# A nanobody against an acyl carrier protein

The target was the acyl carrier protein from a Rhodospirillaceae bacterium.

Target sequence: MTPTETISVMSLKKLTDLFRETFEDESLVLRPDLTARDVEKWDSFNHISLVIGIETIFDITLTTKEISAMGNVGDLIACLQGKDIDIAWGKDRF

Starting nanobody, numbered sequentially along the chain: QVQLVESGGGLVQAGGSLRLSCAASGSTFGTKGMGWYRQAPGKQRELVAAITRNGLTAYADSVKGRFTLSRDNAKNTVYLQMNSLKPEDTAVYYCNVNLNSLYWGQGTQVTVSS

Backbone model:
Amino acid sequence: MTPTETISVMSLKKLTDLFRETFEDESLVLRPDLTARDVEKWDSFNHISLVIGIETIFDITLTTKEISAMGNVGDLIACLQGKDIDIAWGKDRF
Amino acid sequence: QVQLVESGGGLVQAGGSLRLSCAASGSTFGTKGMGWYRQAPGKQRELVAAITRNGLTAYADSVKGRFTLSRDNAKNTVYLQMNSLKPEDTAVYYCNVNLNSLYWGQGTQVTVSS
Repeated sequence: MTPTETISVMSLKKLTDLFRETFEDESLVLRPDLTARDVEKWDSFNHISLVIGIETIFDITLTTKEISAMGNVGDLIACLQGKDIDIAWGKDRF
Repeated sequence: QVQLVESGGGLVQAGGSLRLSCAASGSTFGTKGMGWYRQAPGKQRELVAAITRNGLTAYADSVKGRFTLSRDNAKNTVYLQMNSLKPEDTAVYYCNVNLNSLYWGQGTQVTVSS
């Protein structure tokens, strides 16, 4: 592991990049309470696009229940952690 | 390398149906997400249908209720059943693996006459 990166930092960066690409917003910053109503292009169609990206990046399968139960990005992060993905919120220092 | 081959396009009268196929060569779809895009002349390519690894589908509002996306993993193929076709559906249709904008086939032309 390089001295400047951890697996959890890499995972959050991958997820952030995916959100920015999916919703065409390069300024988007993830936070636990971020919801679809906070993001202009986050409709049901782009939600499925996001799911496909997450499954690809982390090589997991999201169930229909998990997909429908995601109310915010905090829920998404918790779901990934429950699948043993090493991902955590950054400390917002540095 | 993966090559995507779309087929099943053609000329059809409004109200008709077509079934598009997408086959991958050189690799398997496995349990990957898939999508169908279309591009009409002078317009940007747009996603019209997508399917997750576990089979959950979503459709653009313009095709919802008329198009059905399905997959046959044994044949390494996805299908787009297009019913009640309209002239506005005229486009080149492309399939895509993981919705990755770097990897496109040649597409298949769909032309819907009034």

Every structure and every effect of a mutation described here was inferred from computer predictions, not measured.

## The target helix and the loops facing it

We began with T52M/N98Y. The nanobody's Thr52, in CDR2, rested against Ile48, Val51 and Ile52 on a target helix, while its Asn98, in CDR3, hydrogen-bonded to target Thr56. The pair ranked worse than the starting design, and no reliable complex emerged. Both new side chains were larger, so crowding was plausible, though either could have been responsible.

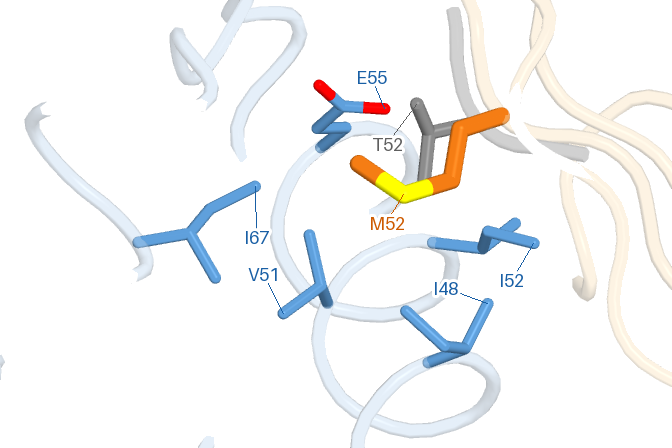
T52M, with the old side chain in gray, the new one in orange, and target residues including Ile48, Val51 and Ile52 in blue. Throughout, dashed lines are the polar contacts of just the one model drawn; the text goes by what most predictions agree on, which may be fewer bonds.

Round two tried A50K/N98D. Ala50 in CDR2 only grazed target Phe45, Ile48 and Ile52, and Asn98 had its bond to target Thr56. This variant ranked about the same, so we stayed with the starting design. Lys50 lay against those hydrophobic residues and hydrogen-bonded to the target's Ser49 and Phe45 backbone, and Asp98 kept the Thr56 bond. But binder Thr52 lost touch with target Ile48, which may have offset the gains.

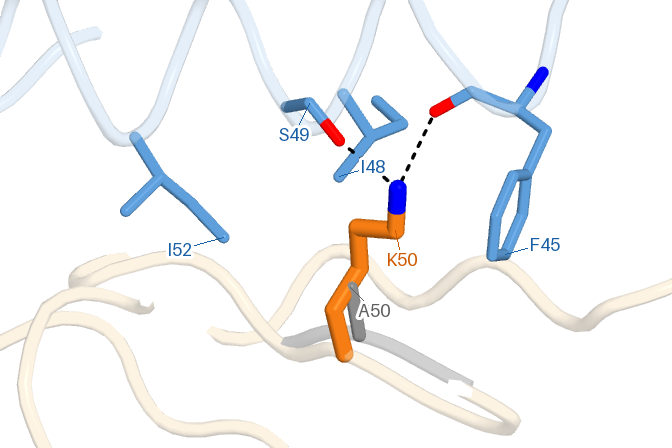
A50K beside target Phe45, Ile48, Ser49 and Ile52.

In round three came R53K/A58F, both in CDR2. Arg53 formed a salt bridge with target Asp59, hydrogen-bonded to the target's Ile60 backbone, and lay against target Glu55, bonding to it through its own backbone. Ala58 sat against target Phe45 and Ile48. The result was a far poorer predicted binder that could not be placed with confidence. Lysine may have served less well than arginine, or phenylalanine may have lacked room.

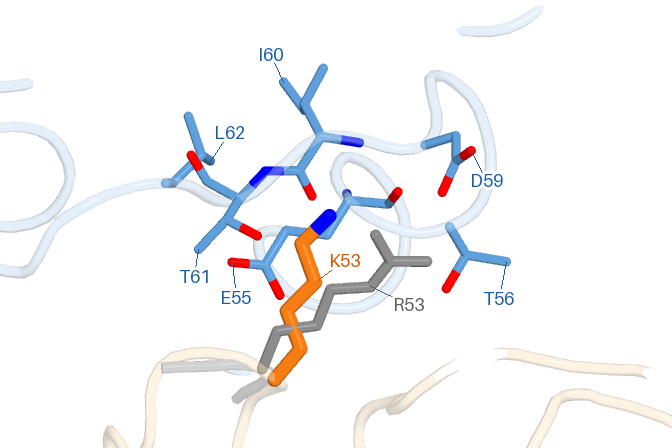
R53K, with the variant laid onto the earlier design's pose, near target Glu55, Asp59 and Ile60.

Round four, G33E/R53K, changed that well-connected arginine along with Gly33 in CDR1, which just brushed target Ile52. It ranked far worse, leaving no dependable structure. Putting a charge beside a hydrophobic side chain could have been costly, but the two mutations could not be separated.

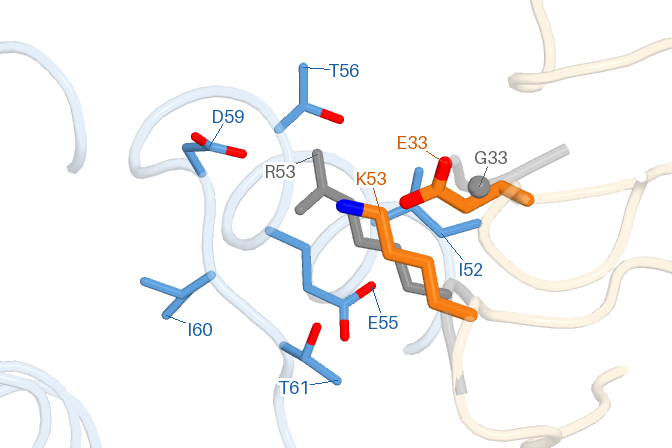
G33E/R53K with target Ile52, Glu55, Asp59 and Ile60.

For round five, G33I/A58P replaced the small binder residues next to target Ile52 and against target Phase45's hydrophobic surface, respectively. Predicted binding was far poorer, and the contacts were uncertain. Isoleucine may have been too bulky, and proline, which restricts the backbone and lacks an amide hydrogen, may have distorted CDR2.

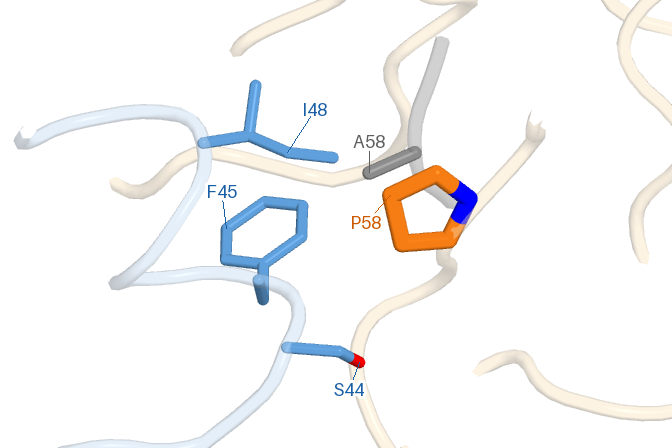
A58P near target Ser44, Phe45 and Ile48.

## CDR2, from the target loop to Phe45

Round six made a single mutation, N54S. Asn54 in CDR2 made only glancing contact with the target stretch from Thr61 to Thr64. The variant ranked better and became the best design so far. Ser54 hydrogen-bonded to the backbone of target Leu62. Loops often leave backbone groups free to pair, and the short serine probably put its hydroxyl at a suitable distance.

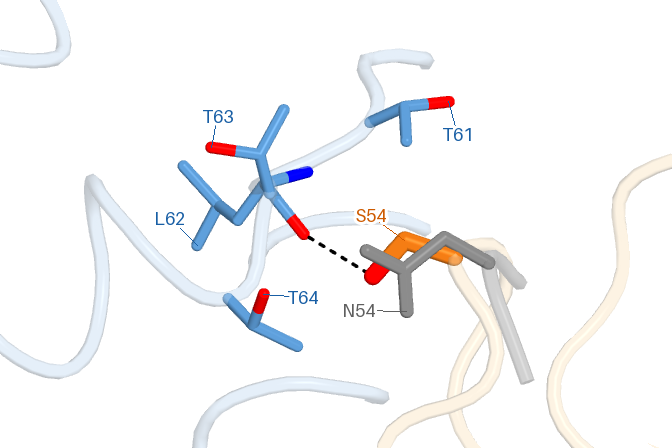
N54S beside target Thr61, Leu62, Thr63 and Thr64.

On top of Ser54, round seven added M34V/A58G. Met34 in CDR1 scarcely reached target Ile52, and Ala58 leaned on target Phe45 and Ile48. This was a better predicted binder, and both mutations were carried forward. Val34 remained marginal to the interface, while Gly58 made less contact than alanine had. The contacts did not explain the gain, and neither mutation could be credited alone.

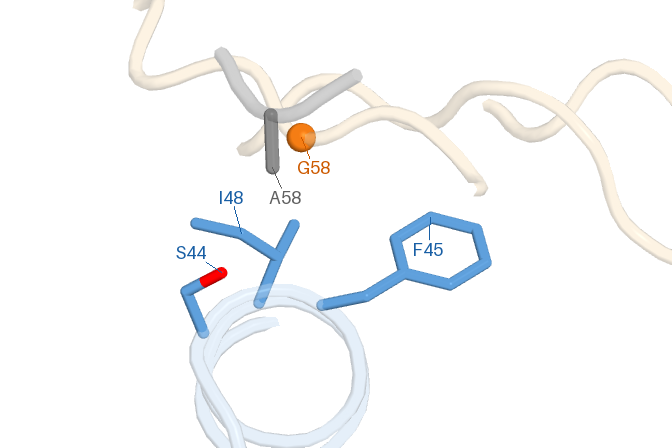
A58G near target Ser44, Phe45 and Ile48.

Round eight was S54L, replacing the serine bonded to the target's Leu62 backbone. It ranked far worse than the best design so far. Leu54 rested on target Thr61 and Thr63, but the hydrogen bond was gone, and binder Thr52 lost its contact with target Ile52. The larger, nonpolar side chain may have both removed an anchor and nudged CDR2 out of place.

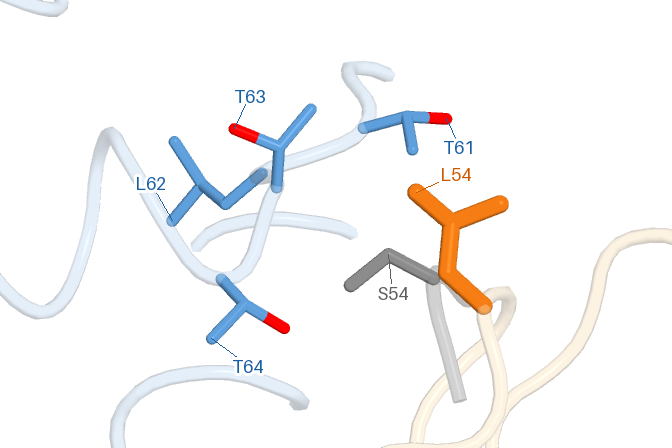
S54L beside target Thr61, Leu62, Thr63 and Thr64.

## In and around the hydrophobic patch

In round nine, T52I/N98D changed the threonine facing target Ile48, Val51 and Ile52 and the asparagine bonded to target Thr56. The design was a far poorer predicted binder, with no trustworthy placement. Because N98D had been tolerated in round two, suspicion fell on isoleucine, although the surrounding sequence differed. A hydrophobic patch need not have room for a larger hydrophobic partner.

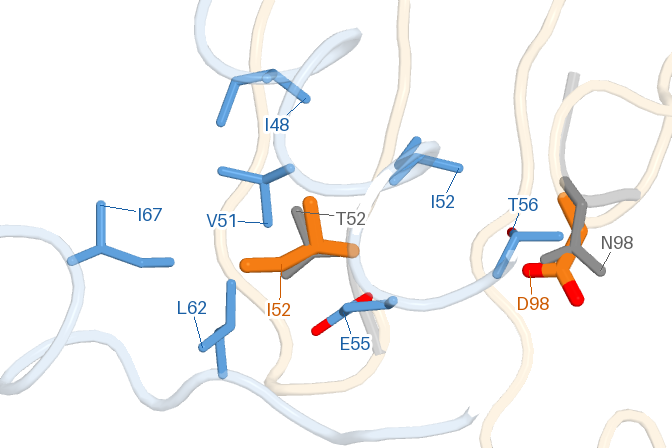
T52I/N98D with target Ile48, Val51, Ile52 and Thr56.

Round ten tried A50V alone, where alanine lightly touched target Phase45, Ile48 and Ile52. It ranked worse, even though Val50 made fuller contact with the same residues. Size alone seemed an unlikely cause, since the variant carrying lysine there had held its rank. Perhaps valine's branching near the backbone fitted poorly, whereas flexible lysine could bend toward polar partners.

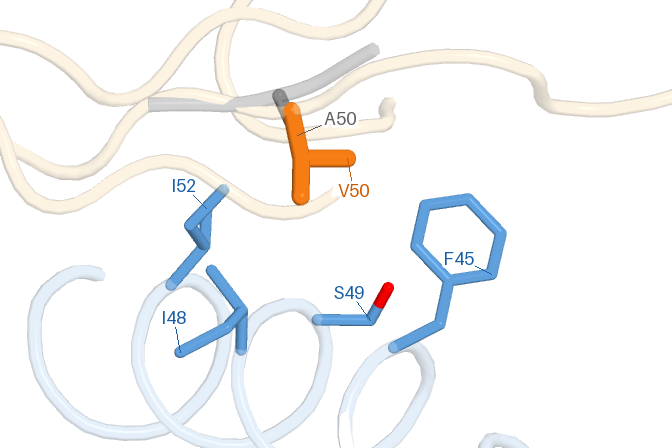
A50V beside target Phe45, Ile48, Ser49 and Ile52.

Round eleven combined S54R/Y59M. Ser54 held its bond to target Leu62, and Tyr59 in CDR2 skimmed target Phe45. The pair ranked far worse and gave no reliable contacts to inspect. Together with the leucine result, this suggested that position 54 suited a small polar residue, though Met59 may have contributed.

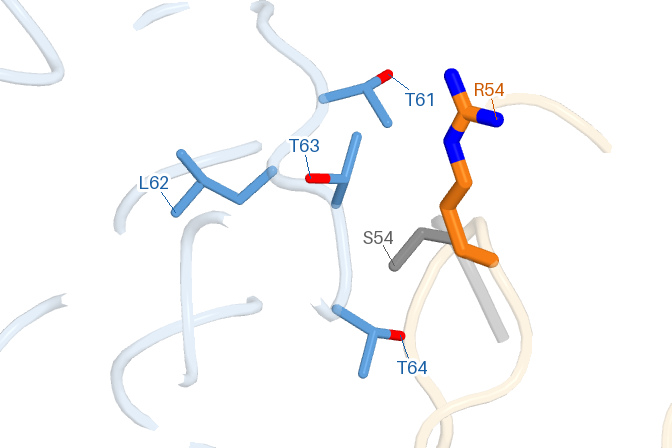
S54R near target Thr61, Leu62, Thr63 and Thr64.

With G33L, round twelve changed only the glycine next to target Ile52. Predicted binding became far poorer, and the nanobody's position was uncertain. Here the loss belonged to one mutation. Glutamate and isoleucine at this site had also appeared in far poorer designs, so there was probably little room for a side chain, or CDR1 needed glycine's backbone freedom.

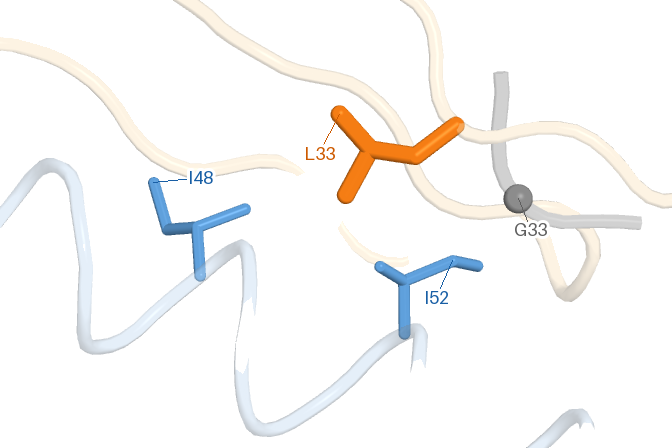
G33L near target Ile48 and Ile52.

Round thirteen brought T52I/L99I. Thr52 lay on the target's hydrophobic patch, and Leu99 in CDR3 touched target Ser49 and Ile52. The variant ranked far worse, without a convincing complex. Every design that enlarged Thr52 had now lost ground, consistent with a tight fit, but each had carried a second mutation.

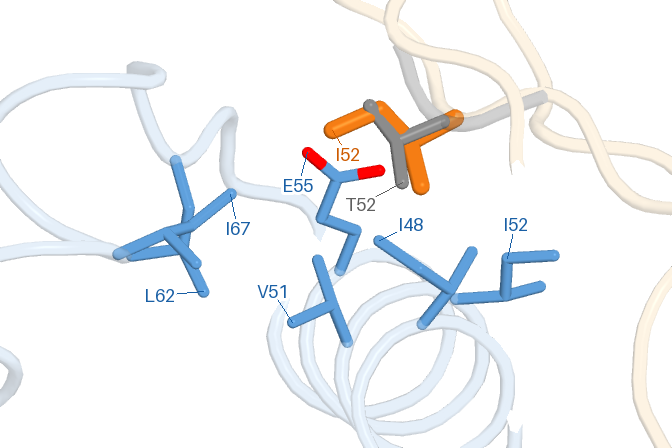
T52I among target Ile48, Val51, Ile52 and Ile67.

## The target's acidic side chains

Round fourteen tried R53K/L99R. By now Arg53 lay against target Glu55, Ile60 and Thr61, with its hydrogen bonds and its salt bridge to target Asp59 intact. Leu99 still touched target Ser49 and Ile52. This design ranked worse.

Lys53 kept the hydrogen bonds but lost the salt bridge, and Arg99 only skirted the target. Elsewhere in CDR3, Asn98 let go of target Thr56, the Val97 backbone bonded to it instead, and Asn100 hydrogen-bonded to target Glu21. Those new contacts apparently did not repay the losses. Since a complex could still be modelled with Lys53, its partner mutations probably contributed to the larger drops in rounds three and four.

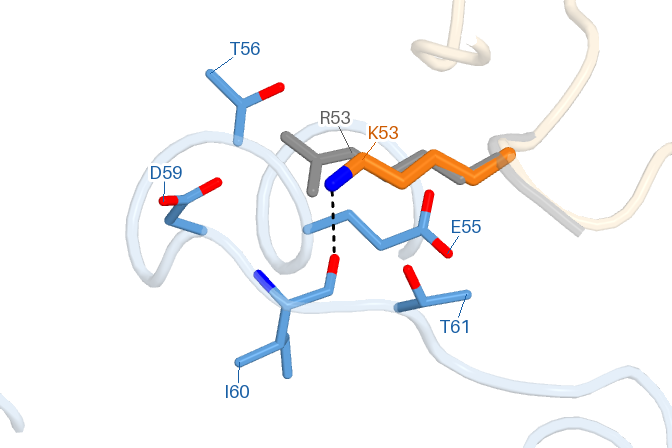
R53K beside target Glu55, Asp59, Ile60 and Thr61.

In round fifteen, R53Y/L56I replaced the same arginine along with Leu56, a CDR2 residue nestled against target Ile48 and Ile67. It gave a far poorer predicted binder whose contacts could not be trusted. Tyrosine could not supply a positive charge for target Asp59, a likely cost, and the altered branching at position 56 may have added to it.

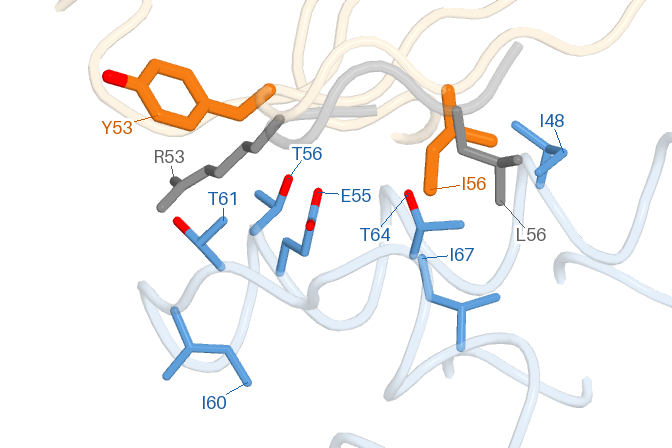
R53Y/L56I with target Ile48, Glu55, Ile60 and Ile67.

Round sixteen made Y59F/N100R. Tyr59 had only slight contact with target Phe45, and Asn100 in CDR3 had no consistent target partner. The pair ranked better and was kept. Phe59 stayed as peripheral as tyrosine had been, while Arg100 formed a salt bridge with target Glu21. That new charge pair was a plausible explanation, although neither mutation was tested alone.

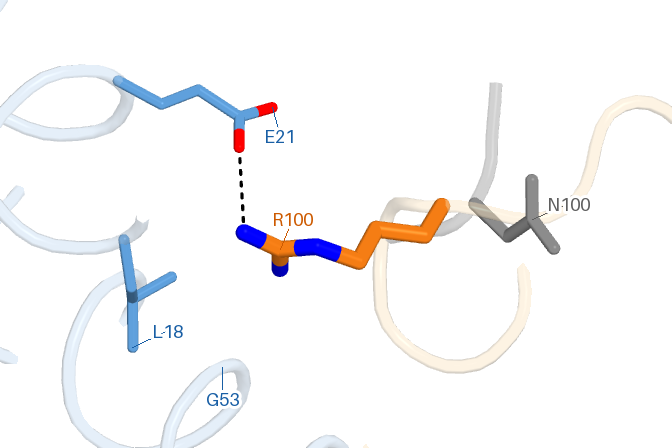
N100R near target Leu18, Glu21 and Gly53.

## The interface as a whole

The best design overall carried M34V/N54S/A58G/Y59F/N100R. It ranked far better than the starting nanobody, and its interface was predicted with moderate confidence.

Final sequence: QVQLVESGGGLVQAGGSLRLSCAASGSTFGTKGVGWYRQAPGKQRELVAAITRSGLTGFADSVKGRFTLSRDNAKNTVYLQMNSLKPEDTAVYYCNVNLRSLYWGQGTQVTVSS

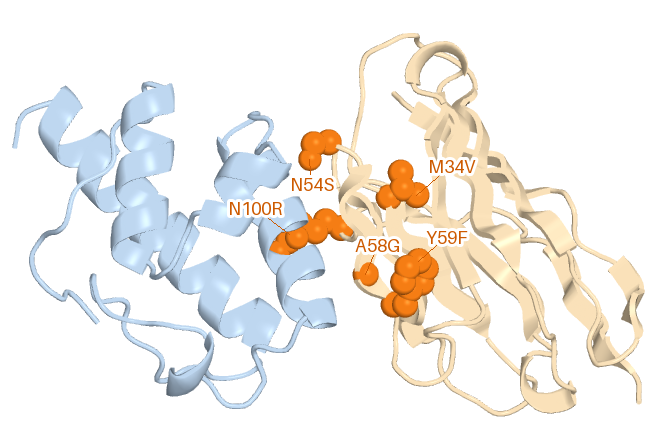
The whole final complex, with the target in pale blue, the binder in pale orange, and side chains that differ from the start as orange spheres.

So what did this target want from a binder? The predictions favored a close fit over its hydrophobic patch. Framework Leu47 and Ala60 covered target Phe45, binder Thr52 met target Val51 and Ile52, binder Leu56 met target Ile48 and Ile67, and binder Leu99 met target Ser49 and Ile52.

Around that patch, they favored well-placed polar side chains on the nanobody: Arg53 for target Asp59 and the neighboring backbone, a small hydrogen-bonding residue at 54 for the target's Leu62 backbone, and a hydrogen-bond partner at 98 for target Thr56. Arg100, reaching target Glu21, was favored together with Phe59, as was Gly58 with Val34.

They disfavored leucine at binder positions 33 and 54 and valine at 50. With less certainty, because the mutations came in pairs, they also disfavored enlarging Thr52, replacing Arg53 or Leu99, and putting phenylalanine or proline at 58. Against this surface, the better predicted binders kept the tight spots small and found polar partners around them.